# Shaping an antibody against a lysozyme inhibitor domain

The target is a Rhodobacterales protein containing a C-type lysozyme inhibitor domain, and the binder is an antibody Fv.

Target sequence: MRFVSSIAITVALASAASADVSFSLGFDTEDMTIRTIEYECDEGQPFVVHYFTSESDVLALVPVDEDHRVFVNVVSASGARYVSGRYEWWTKGENVTLTDTIKEESLLQCTPKNE

Starting design: VH: EVQLLESGGGLVQPGGSLRLSCAASGFPIFAFQMMWVRQAPGKGLEWVSSIHLSNGETFYADTVKGRFTISRDNSKNTLYLQMNSLRAEDTAVYYCARHQDVTFEDSEYWGQGTLVTVSS VL: QSALTQPASVSGSPGQSITISCTGTSSDVGGLDDVSWYQQHPGKAPKLMIYDVSWRPSGVSNRFSGSKSGNTASLTISGLQAEDEADYYCSSALGDTGYVFGTGTKVTVL

Computed backbone of the complex, before any changes:
Amino acid sequence: MRFVSSIAITVALASAASADVSFSLGFDTEDMTIRTIEYECDEGQPFVVHYFTSESDVLALVPVDEDHRVFVNVVSASGARYVSGRYEWWTKGENVTLTDTIKEESLLQCTPKNE
Amino acid sequence: EVQLLESGGGLVQPGGSLRLSCAASGFPIFAFQMMWVRQAPGKGLEWVSSIHLSNGETFYADTVKGRFTISRDNSKNTLYLQMNSLRAEDTAVYYCARHQDVTFEDSEYWGQGTLVTVSS
Amino acid sequence: QSALTQPASVSGSPGQSITISCTGTSSDVGGLDDVSWYQQHPGKAPKLMIYDVSWRPSGVSNRFSGSKSGNTASLTISGLQAEDEADYYCSSALGDTGYVFGTGTKVTVL
Repeated sequence: MRFVSSIAITVALASAASADVSFSLGFDTEDMTIRTIEYECDEGQPFVVHYFTSESDVLALVPVDEDHRVFVNVVSASGARYVSGRYEWWTKGENVTLTDTIKEESLLQCTPKNE
Repeated sequence: EVQLLESGGGLVQPGGSLRLSCAASGFPIFAFQMMWVRQAPGKGLEWVSSIHLSNGETFYADTVKGRFTISRDNSKNTLYLQMNSLRAEDTAVYYCARHQDVTFEDSEYWGQGTLVTVSS
Repeated sequence: QSALTQPASVSGSPGQSITISCTGTSSDVGGLDDVSWYQQHPGKAPKLMIYDVSWRPSGVSNRFSGSKSGNTASLTISGLQAEDEADYYCSSALGDTGYVFGTGTKVTVL
């Protein structure tokens, strides 16, 4: 007899400027990779990004303007490109960028924090 | 430790078929973009095919499109290249590679290659 | 899709700097910041030396540097050493989904 375990990841998002919002995501843990990376960027304070990869879903939780947004992976020739509305989070090795795709403007240039 | 080991190469006649395997260890294969790159004897590198981590979408060079199929078996942690309608110009060492598309690691990993010879 | 153009060979003496060019089009080298350079010794798999035009992976000597101007990328090897004798390939993304390699350059250390 085999048991399949699922991890439900609940992300409670709250901001001082808006009503509290919460939602949850469920993933099949047998096929899930979760990675958490702290980044230093050319401006602002360091922040943490959570990456979720399963056979069917590839997501990143990226803080943008004090909100955590769910970014969805899209096809790219290199790196891992994630989008959320007008924003693009693109990881290519240690070269990581946040871009406003409507203004075509780089917002942050980031690297993983080594120490 | 990340390792990639290609197998399944050999001698095949024109018009024949062959399936290459790439056994991966040290990482879950579905979490990375994987690719096949070939090199004809004494020649340069040529990209053949890629499989994307997002839903496993597949892409091919024009020279192999319609004849080659990239796939993976996540339960065996193995990448495949099914090669059909082989031609003499497909003779090459075939490399399996993991692209450096993961977060804080900027390394790219390549196997040792497996030789495919298409000859009468 | 055409291979990126590289010189067939480049040579230099120990301690000198050499530069290898890689010329493409606005659809690859010119339009994308997604150029890589690979070193390949005989009988070995390629090794990534530079990605995203100018980024070095961990463990790659800072004697290797990359740049781009227009549709041409360049790899510079400073302080040339005997172990740098190898074949070198550039590569670029091609659109959103494809790749293209350069024709290759044999580097000889005199």

The site spans several strands, including Arg35, Ile37, Thr53 and Pro112, and the loops around Glu55, Ser78 and Gly93. Binder residues are marked VH or VL and numbered sequentially along each chain; unmarked residues belong to the target.

Every structure and effect on binding here comes from computation, not experiment. Each round alters the reference, the best design so far. Changes come in groups, so explanations are inferences.

## Round 1: VL D52Y, VL T97E

VL Asp52 forms a salt bridge with Lys92 and a hydrogen bond with Asn95, while VL Thr97 grazes Val75 and Ala77. What is the net effect of these changes on binding?

Prediction: A net loss. VL Tyr52 meets Lys92 and hydrogen-bonds to the Gly79 backbone, but a neutral ring cannot replace the charge pair, a likely cost. VL Glu97 finds no lasting partner.

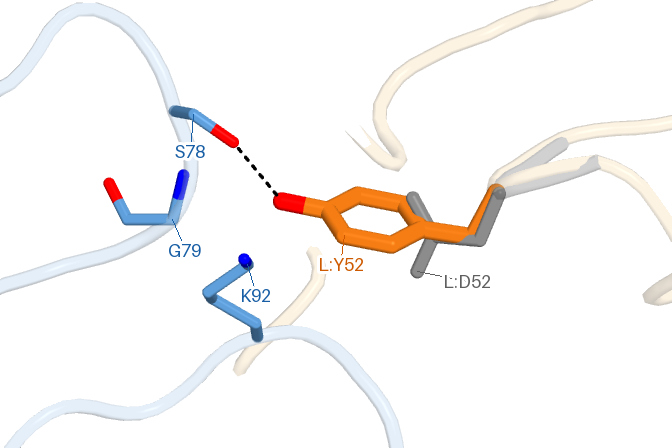
VL D52Y near Ser78, Gly79 and Lys92, with the old binder laid onto the new pose (old side chain gray, new orange, target blue). In every panel, a dashed line is a polar contact in that particular model; only those that persist from model to model count as bonds in the text.

## Round 2: VH F30P, VH E105D, VL G95N

VH Phe30 lies against Asp31, Thr53, Ser54 and Glu55. VH Glu105 has no stable contact, and VL Gly95 skims Ala77. Is this variant worth pursuing?

Prediction: No, it binds worse. VH Pro30 only brushes Thr53, and the other new residues engage nothing steadily. Losing the broad aromatic face is the likeliest cause.

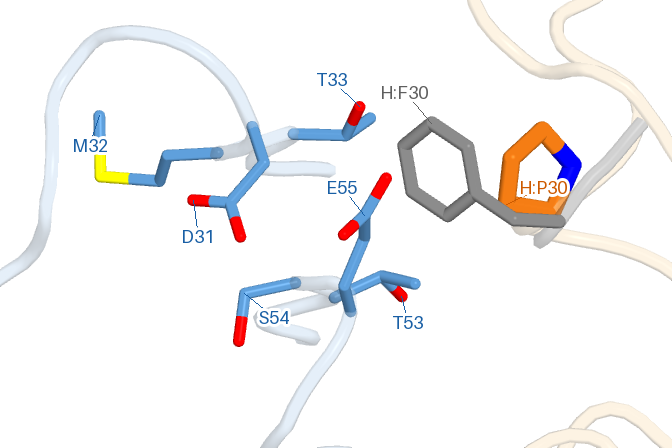
VH F30P beside Asp31, Thr53, Ser54 and Glu55.

## Round 3: VH E57S, VL Y99H

VH Glu57 grazes Val75, and VL Tyr99 rests on Ala77, hydrogen-bonding to its backbone. Is this an upgrade or a downgrade?

Prediction: Neither; a sideways move, so the reference stays. VL His99 keeps both interactions, suggesting that another polar ring can serve. VH Ser57 remains peripheral.

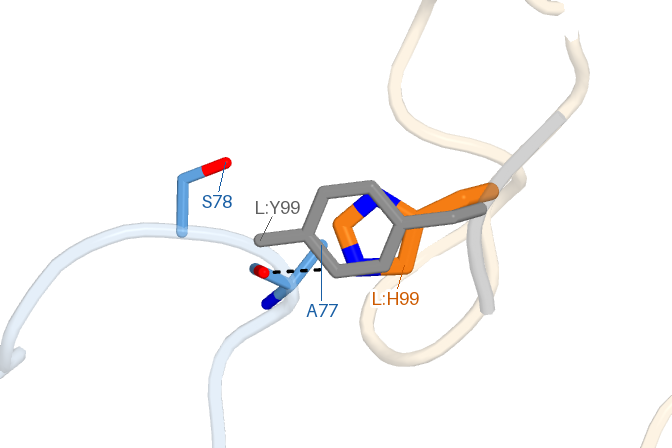
VL Y99H beside Ala77 and Ser78.

## Round 4: VH T103L, VL D34H

VH Thr103 contacts Ile37, and VL Asp34 hydrogen-bonds to Ser78. How do these changes rate?

Prediction: Very harmful, most likely. The complex cannot be modelled reliably, so new contacts are unknown. Both changes replace small polar groups with bulkier ones, which may not fit.

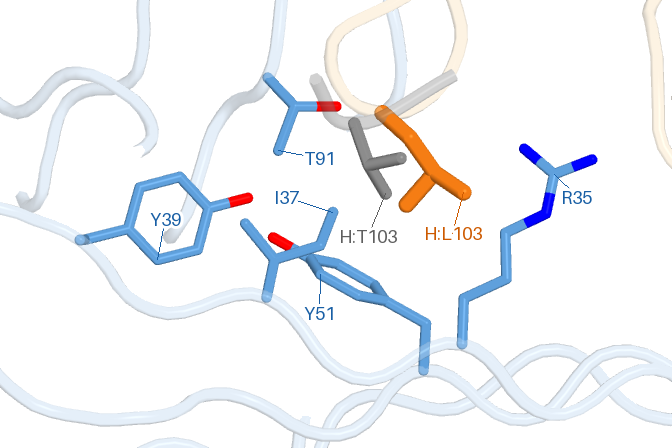
VH T103L among Arg35, Ile37, Tyr39, Tyr51 and Thr91.

## Round 5: VH H99K, VL D34K, VL G95V

VH His99 and VL Asp34 both meet Ser78, and VL Gly95 lies at the edge of Ala77. Briefly, what happens to binding?

Prediction: It is severely impaired, and no dependable arrangement emerges. Adding lysines near the target's Lys92 could cause repulsion, though that is conjecture.

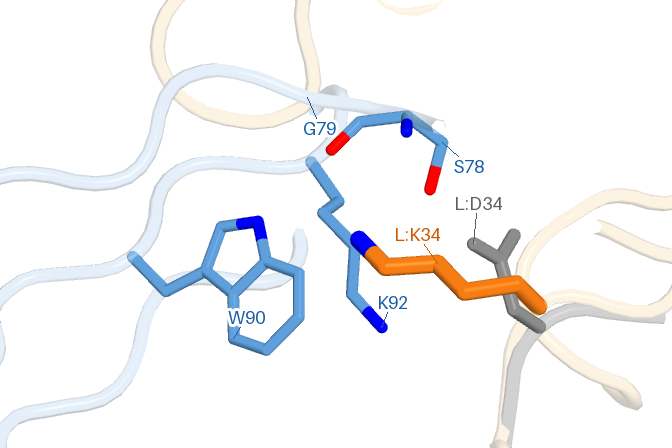
VL D34K near Ser78, Gly79, Trp90 and Lys92, with the variant laid onto the earlier design's pose.

## Round 6: VH F30L, VL D33L, VL D34N

VH Phe30 covers the Thr53 patch, VL Asp33 grazes Lys92, and VL Asp34 bonds to Ser78. What do these changes do to binding?

Prediction: They weaken it greatly, leaving the binder's placement uncertain. Asparagine preserves aspartate's size, so charge may matter at VL 34, but the other changes could equally be responsible.

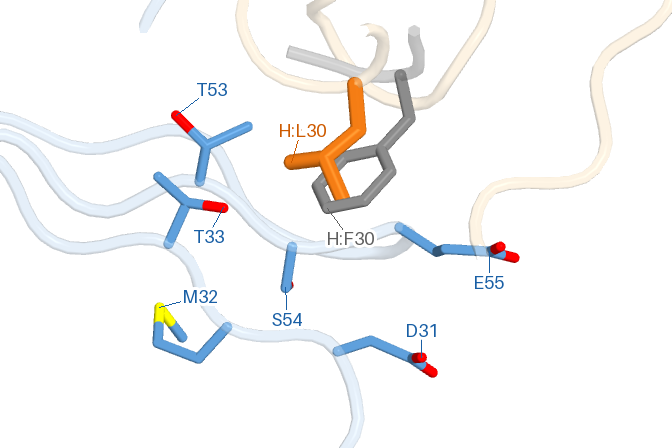
VH F30L near Asp31, Thr53, Ser54 and Glu55.

## Round 7: VH A31Q, VH F104P, VH E105F

VH Ala31 touches Thr53, VH Phe104 touches Pro112, and VH Glu105 has no steady partner. What is the net effect?

Prediction: A net gain, and this becomes the reference. VH Gln31 keeps Thr53 and adds a hydrogen bond to Thr33. VH Pro104 settles against Gly93, Glu94 and Pro112, while VH Phe105 covers Ile37 and Pro112. Proline may stiffen CDR-H3 while the neighboring ring buries nonpolar surface, though no change can be credited alone.

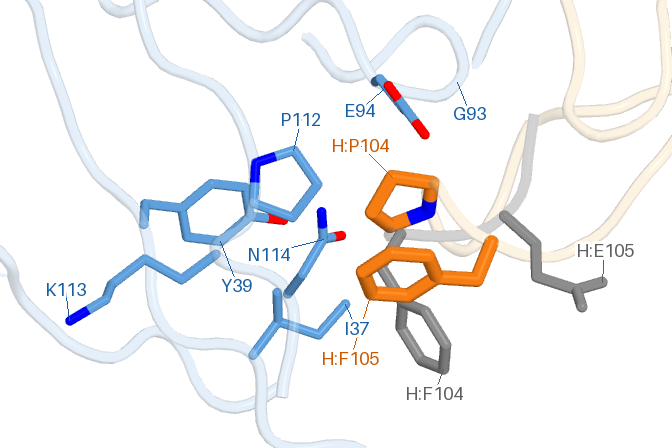
VH F104P and VH E105F near Ile37, Gly93, Glu94 and Pro112.

## Round 8: VH P104D, VL D34H, VL D96Q

VH Pro104 sits against Gly93, Glu94 and Pro112. VL Asp34 contacts Ser78, and VL Asp96 shares a backbone hydrogen bond with Ala77. Is this variant worth pursuing?

Prediction: No, it binds far worse. VH Asp104 loses the proline's contacts, and the salt bridge from VH Asp106 to Arg35 disappears. VL His34 additionally reaches Trp90 and Lys92, and VL Gln96 keeps the backbone bond. A carboxylate probably suits the patch beside Glu94 poorly.

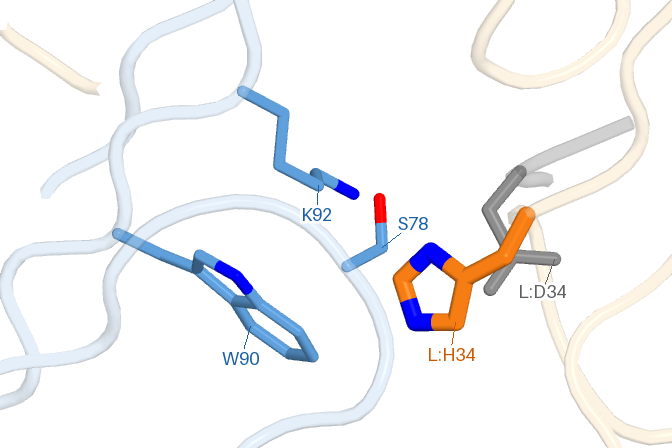
VL D34H beside Ser78, Trp90 and Lys92.

## Round 9: VH F30L, VH L53H, VH P104R

VH Phe30 covers the Thr53 patch, VH Leu53 touches Val58, and VH Pro104 adjoins Gly93 and Pro112. Upgrade or downgrade?

Prediction: A steep downgrade, with no trustworthy model of the complex. Every change removes or shrinks a nonpolar side chain at the interface, and arginine may be too long for the proline's niche.

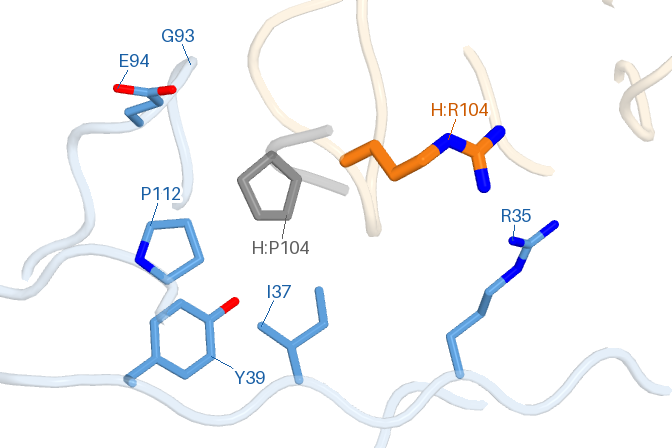
VH P104R among Arg35, Ile37, Tyr39, Gly93, Glu94 and Pro112.

## Round 10: VH D101Y, VL Y51L, VL D96G

VH Asp101 skims Gly79, Ala80 and Thr91. VL Tyr51 lies on Lys92 and Gly93 and hydrogen-bonds to the Glu94 backbone. VL Asp96 bonds to Ala77 through its backbone. How does this set rate?

Prediction: Very harmful, most likely. VL Leu51 lacks the hydroxyl, loses the hydrogen bond and hardly reaches the loop, which may explain the drop. VH Tyr101 adds bulk without firmer contact, while VL Gly96 retains its bond.

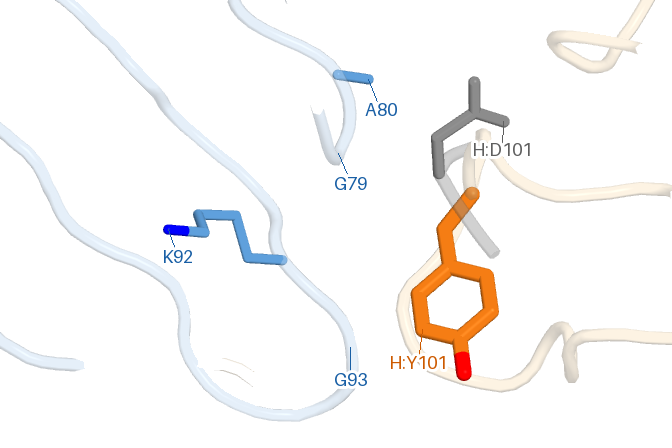
VH D101Y near Gly79, Ala80, Lys92 and Gly93.

## Round 11: VH F30L, VH S54N

VH Phe30 spans Asp31 and Thr53 to Glu55, and VH Ser54 meets Glu55 and Ser56. Briefly, the effect on binding?

Prediction: It is impaired. VH Leu30 gives up Asp31, and VH Asn54 leaves its partners to graze Asn73, Val74 and Val75. Both changes appear to loosen the hold on this edge of the site.

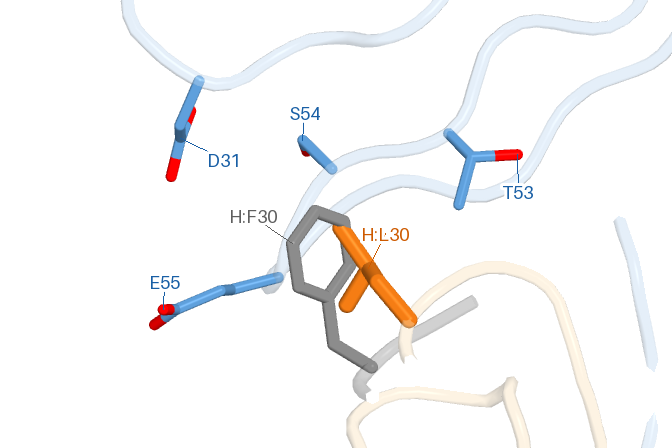
VH F30L beside Asp31, Thr53, Ser54 and Glu55.

## Round 12: VH P104Y, VL D34T, VL G98W

VH Pro104 contacts Gly93, Glu94 and Pro112, VL Asp34 meets Ser78, and VL Gly98 brushes Ala77. What do these changes do to binding?

Prediction: They weaken it sharply, and the binder has no reliable position. Large rings replacing compact residues might crowd the interface, but there are no contacts to confirm it.

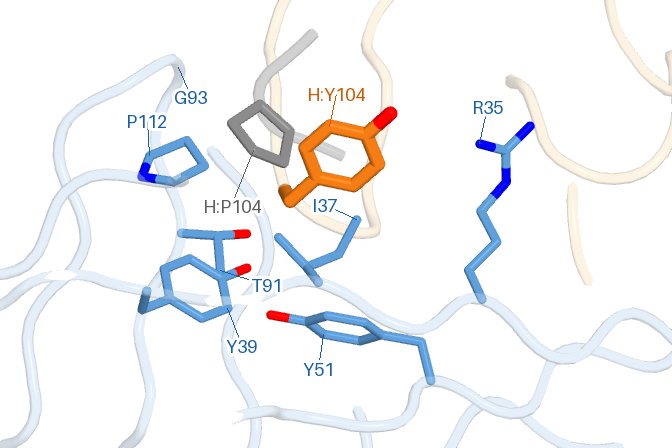
VH P104Y among Ile37, Tyr39, Thr91, Gly93 and Pro112.

## Round 13: VH S54A, VH N55G, VH D101G

VH Ser54 touches Glu55 and Ser56. VH Asn55 grazes Glu55, and VH Asp101 skims Gly79, Ala80 and Thr91. What is the net effect?

Prediction: A net gain, and all three changes enter the reference. VH Ala54 lies against Ser56 and Asp57, while the glycines make only glancing contact. VH Val102 gains Val58, and VH Phe105 reaches Asn114 and Glu115. Smaller side chains may let the loops seat more closely.

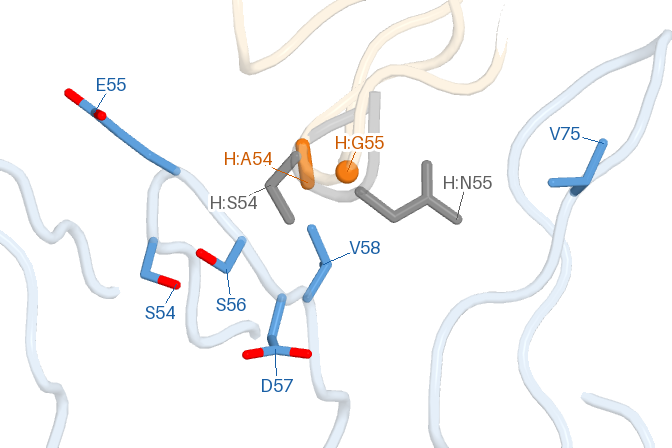
VH S54A and VH N55G near Glu55, Ser56, Asp57 and Val75.

## Round 14: VH F30W, VH G55T, VL G95L

VH Phe30 covers Asp31 and Thr53 to Glu55. VH Gly55 skims Glu55 and Ser56, and VL Gly95 skims Ala77. Is this variant worth pursuing?

Prediction: No, it binds much worse. VH Trp30 retains only Glu55, VH Thr55 grazes Val75, and VL Leu95 has no stable partner. VH Ala54 loses its contacts, and VH Gln33 its hydrogen bond to the Ser76 backbone. The added bulk probably displaces these loops.

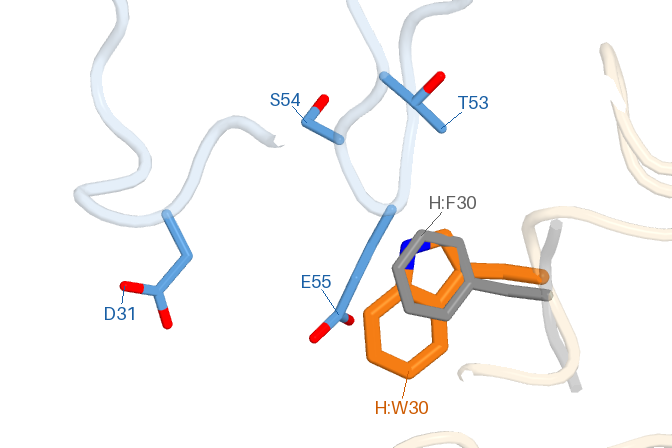
VH F30W near Asp31, Thr53, Ser54 and Glu55.

## Round 15: VH L53Y, VH D106Q, VL W55Q

VH Leu53 touches Val58, VH Asp106 pairs with Arg35, and VL Trp55 lies across Glu94 and Asn95. Upgrade or downgrade?

Prediction: A large downgrade. VH Tyr53 hydrogen-bonds to Asn73 and VL Gln55 to Asn95, but VH Gln106 scarcely reaches Arg35. VH Gln33 also loses its bonds to the Ser76 and Ala77 backbone. The new bonds seem a poor exchange for these, a salt bridge and tryptophan's broad face.

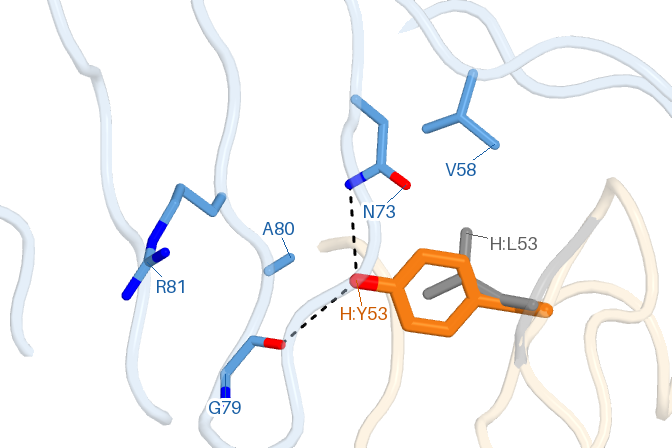
VH L53Y near Val58, Asn73, Gly79, Ala80 and Arg81.

## Round 16: VH L53M, VL D33N

VH Leu53 contacts Val58, and VL Asp33 has no persistent contact. How does this pair rate?

Prediction: Beneficial, most likely, and it becomes the reference. VH Met53 rests against Asn73, and VL Asn33 makes a backbone hydrogen bond with Lys92. Flexible methionine may fit where rings did not, though the pair's contributions cannot be separated.

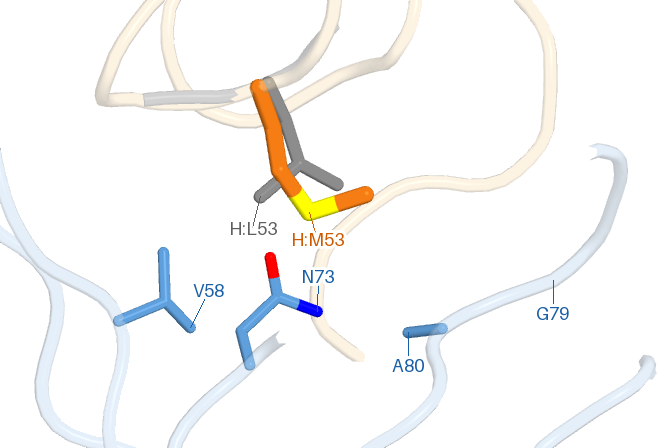
VH L53M near Val58, Asn73, Gly79 and Ala80.

## What does this target want from a binder?

The best design comes from round 16. It carries VH A31Q, L53M, S54A, N55G, D101G, F104P and E105F, plus VL D33N. It is predicted to bind far better than the start, with a confidently modelled interface.

Final design: VH: EVQLLESGGGLVQPGGSLRLSCAASGFPIFQFQMMWVRQAPGKGLEWVSSIHMAGGETFYADTVKGRFTISRDNSKNTLYLQMNSLRAEDTAVYYCARHQGVTPFDSEYWGQGTLVTVSS VL: QSALTQPASVSGSPGQSITISCTGTSSDVGGLNDVSWYQQHPGKAPKLMIYDVSWRPSGVSNRFSGSKSGNTASLTISGLQAEDEADYYCSSALGDTGYVFGTGTKVTVL

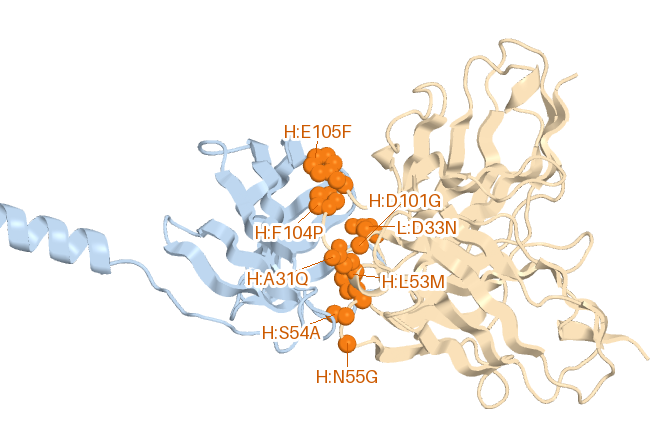
The whole final complex, with the target pale blue, the binder pale orange and side chains that differ from the start as orange spheres.

The predictions favor a CDR-H3 with compact proline at VH 104, phenylalanine at VH 105 over Ile37 and Pro112, and threonine at VH 103 beside Arg35. They favor acids facing the target's basic residues: VH Asp106 for Arg35 and VL Asp52 for Lys92.

Aromatic faces are favored at VH Phe30, over Thr53 to Glu55, and at VL Tyr51 and VL Trp55, along Lys92 to Asn95. The Ser76 to Ser78 loop takes hydrogen bonds from VH Gln33, VL Asp34, the VL 96 backbone and a polar ring at VL 99. The preferred combination also has glutamine at VH 31, methionine at VH 53 and very small residues at VH 54, 55 and 101.

The predictions discourage breaking the salt bridges, adding bulk at those small positions, and replacing VH Phe30, VH Pro104 or VL Asp34. Every variant that replaced one of these three fared worse, though always alongside other changes.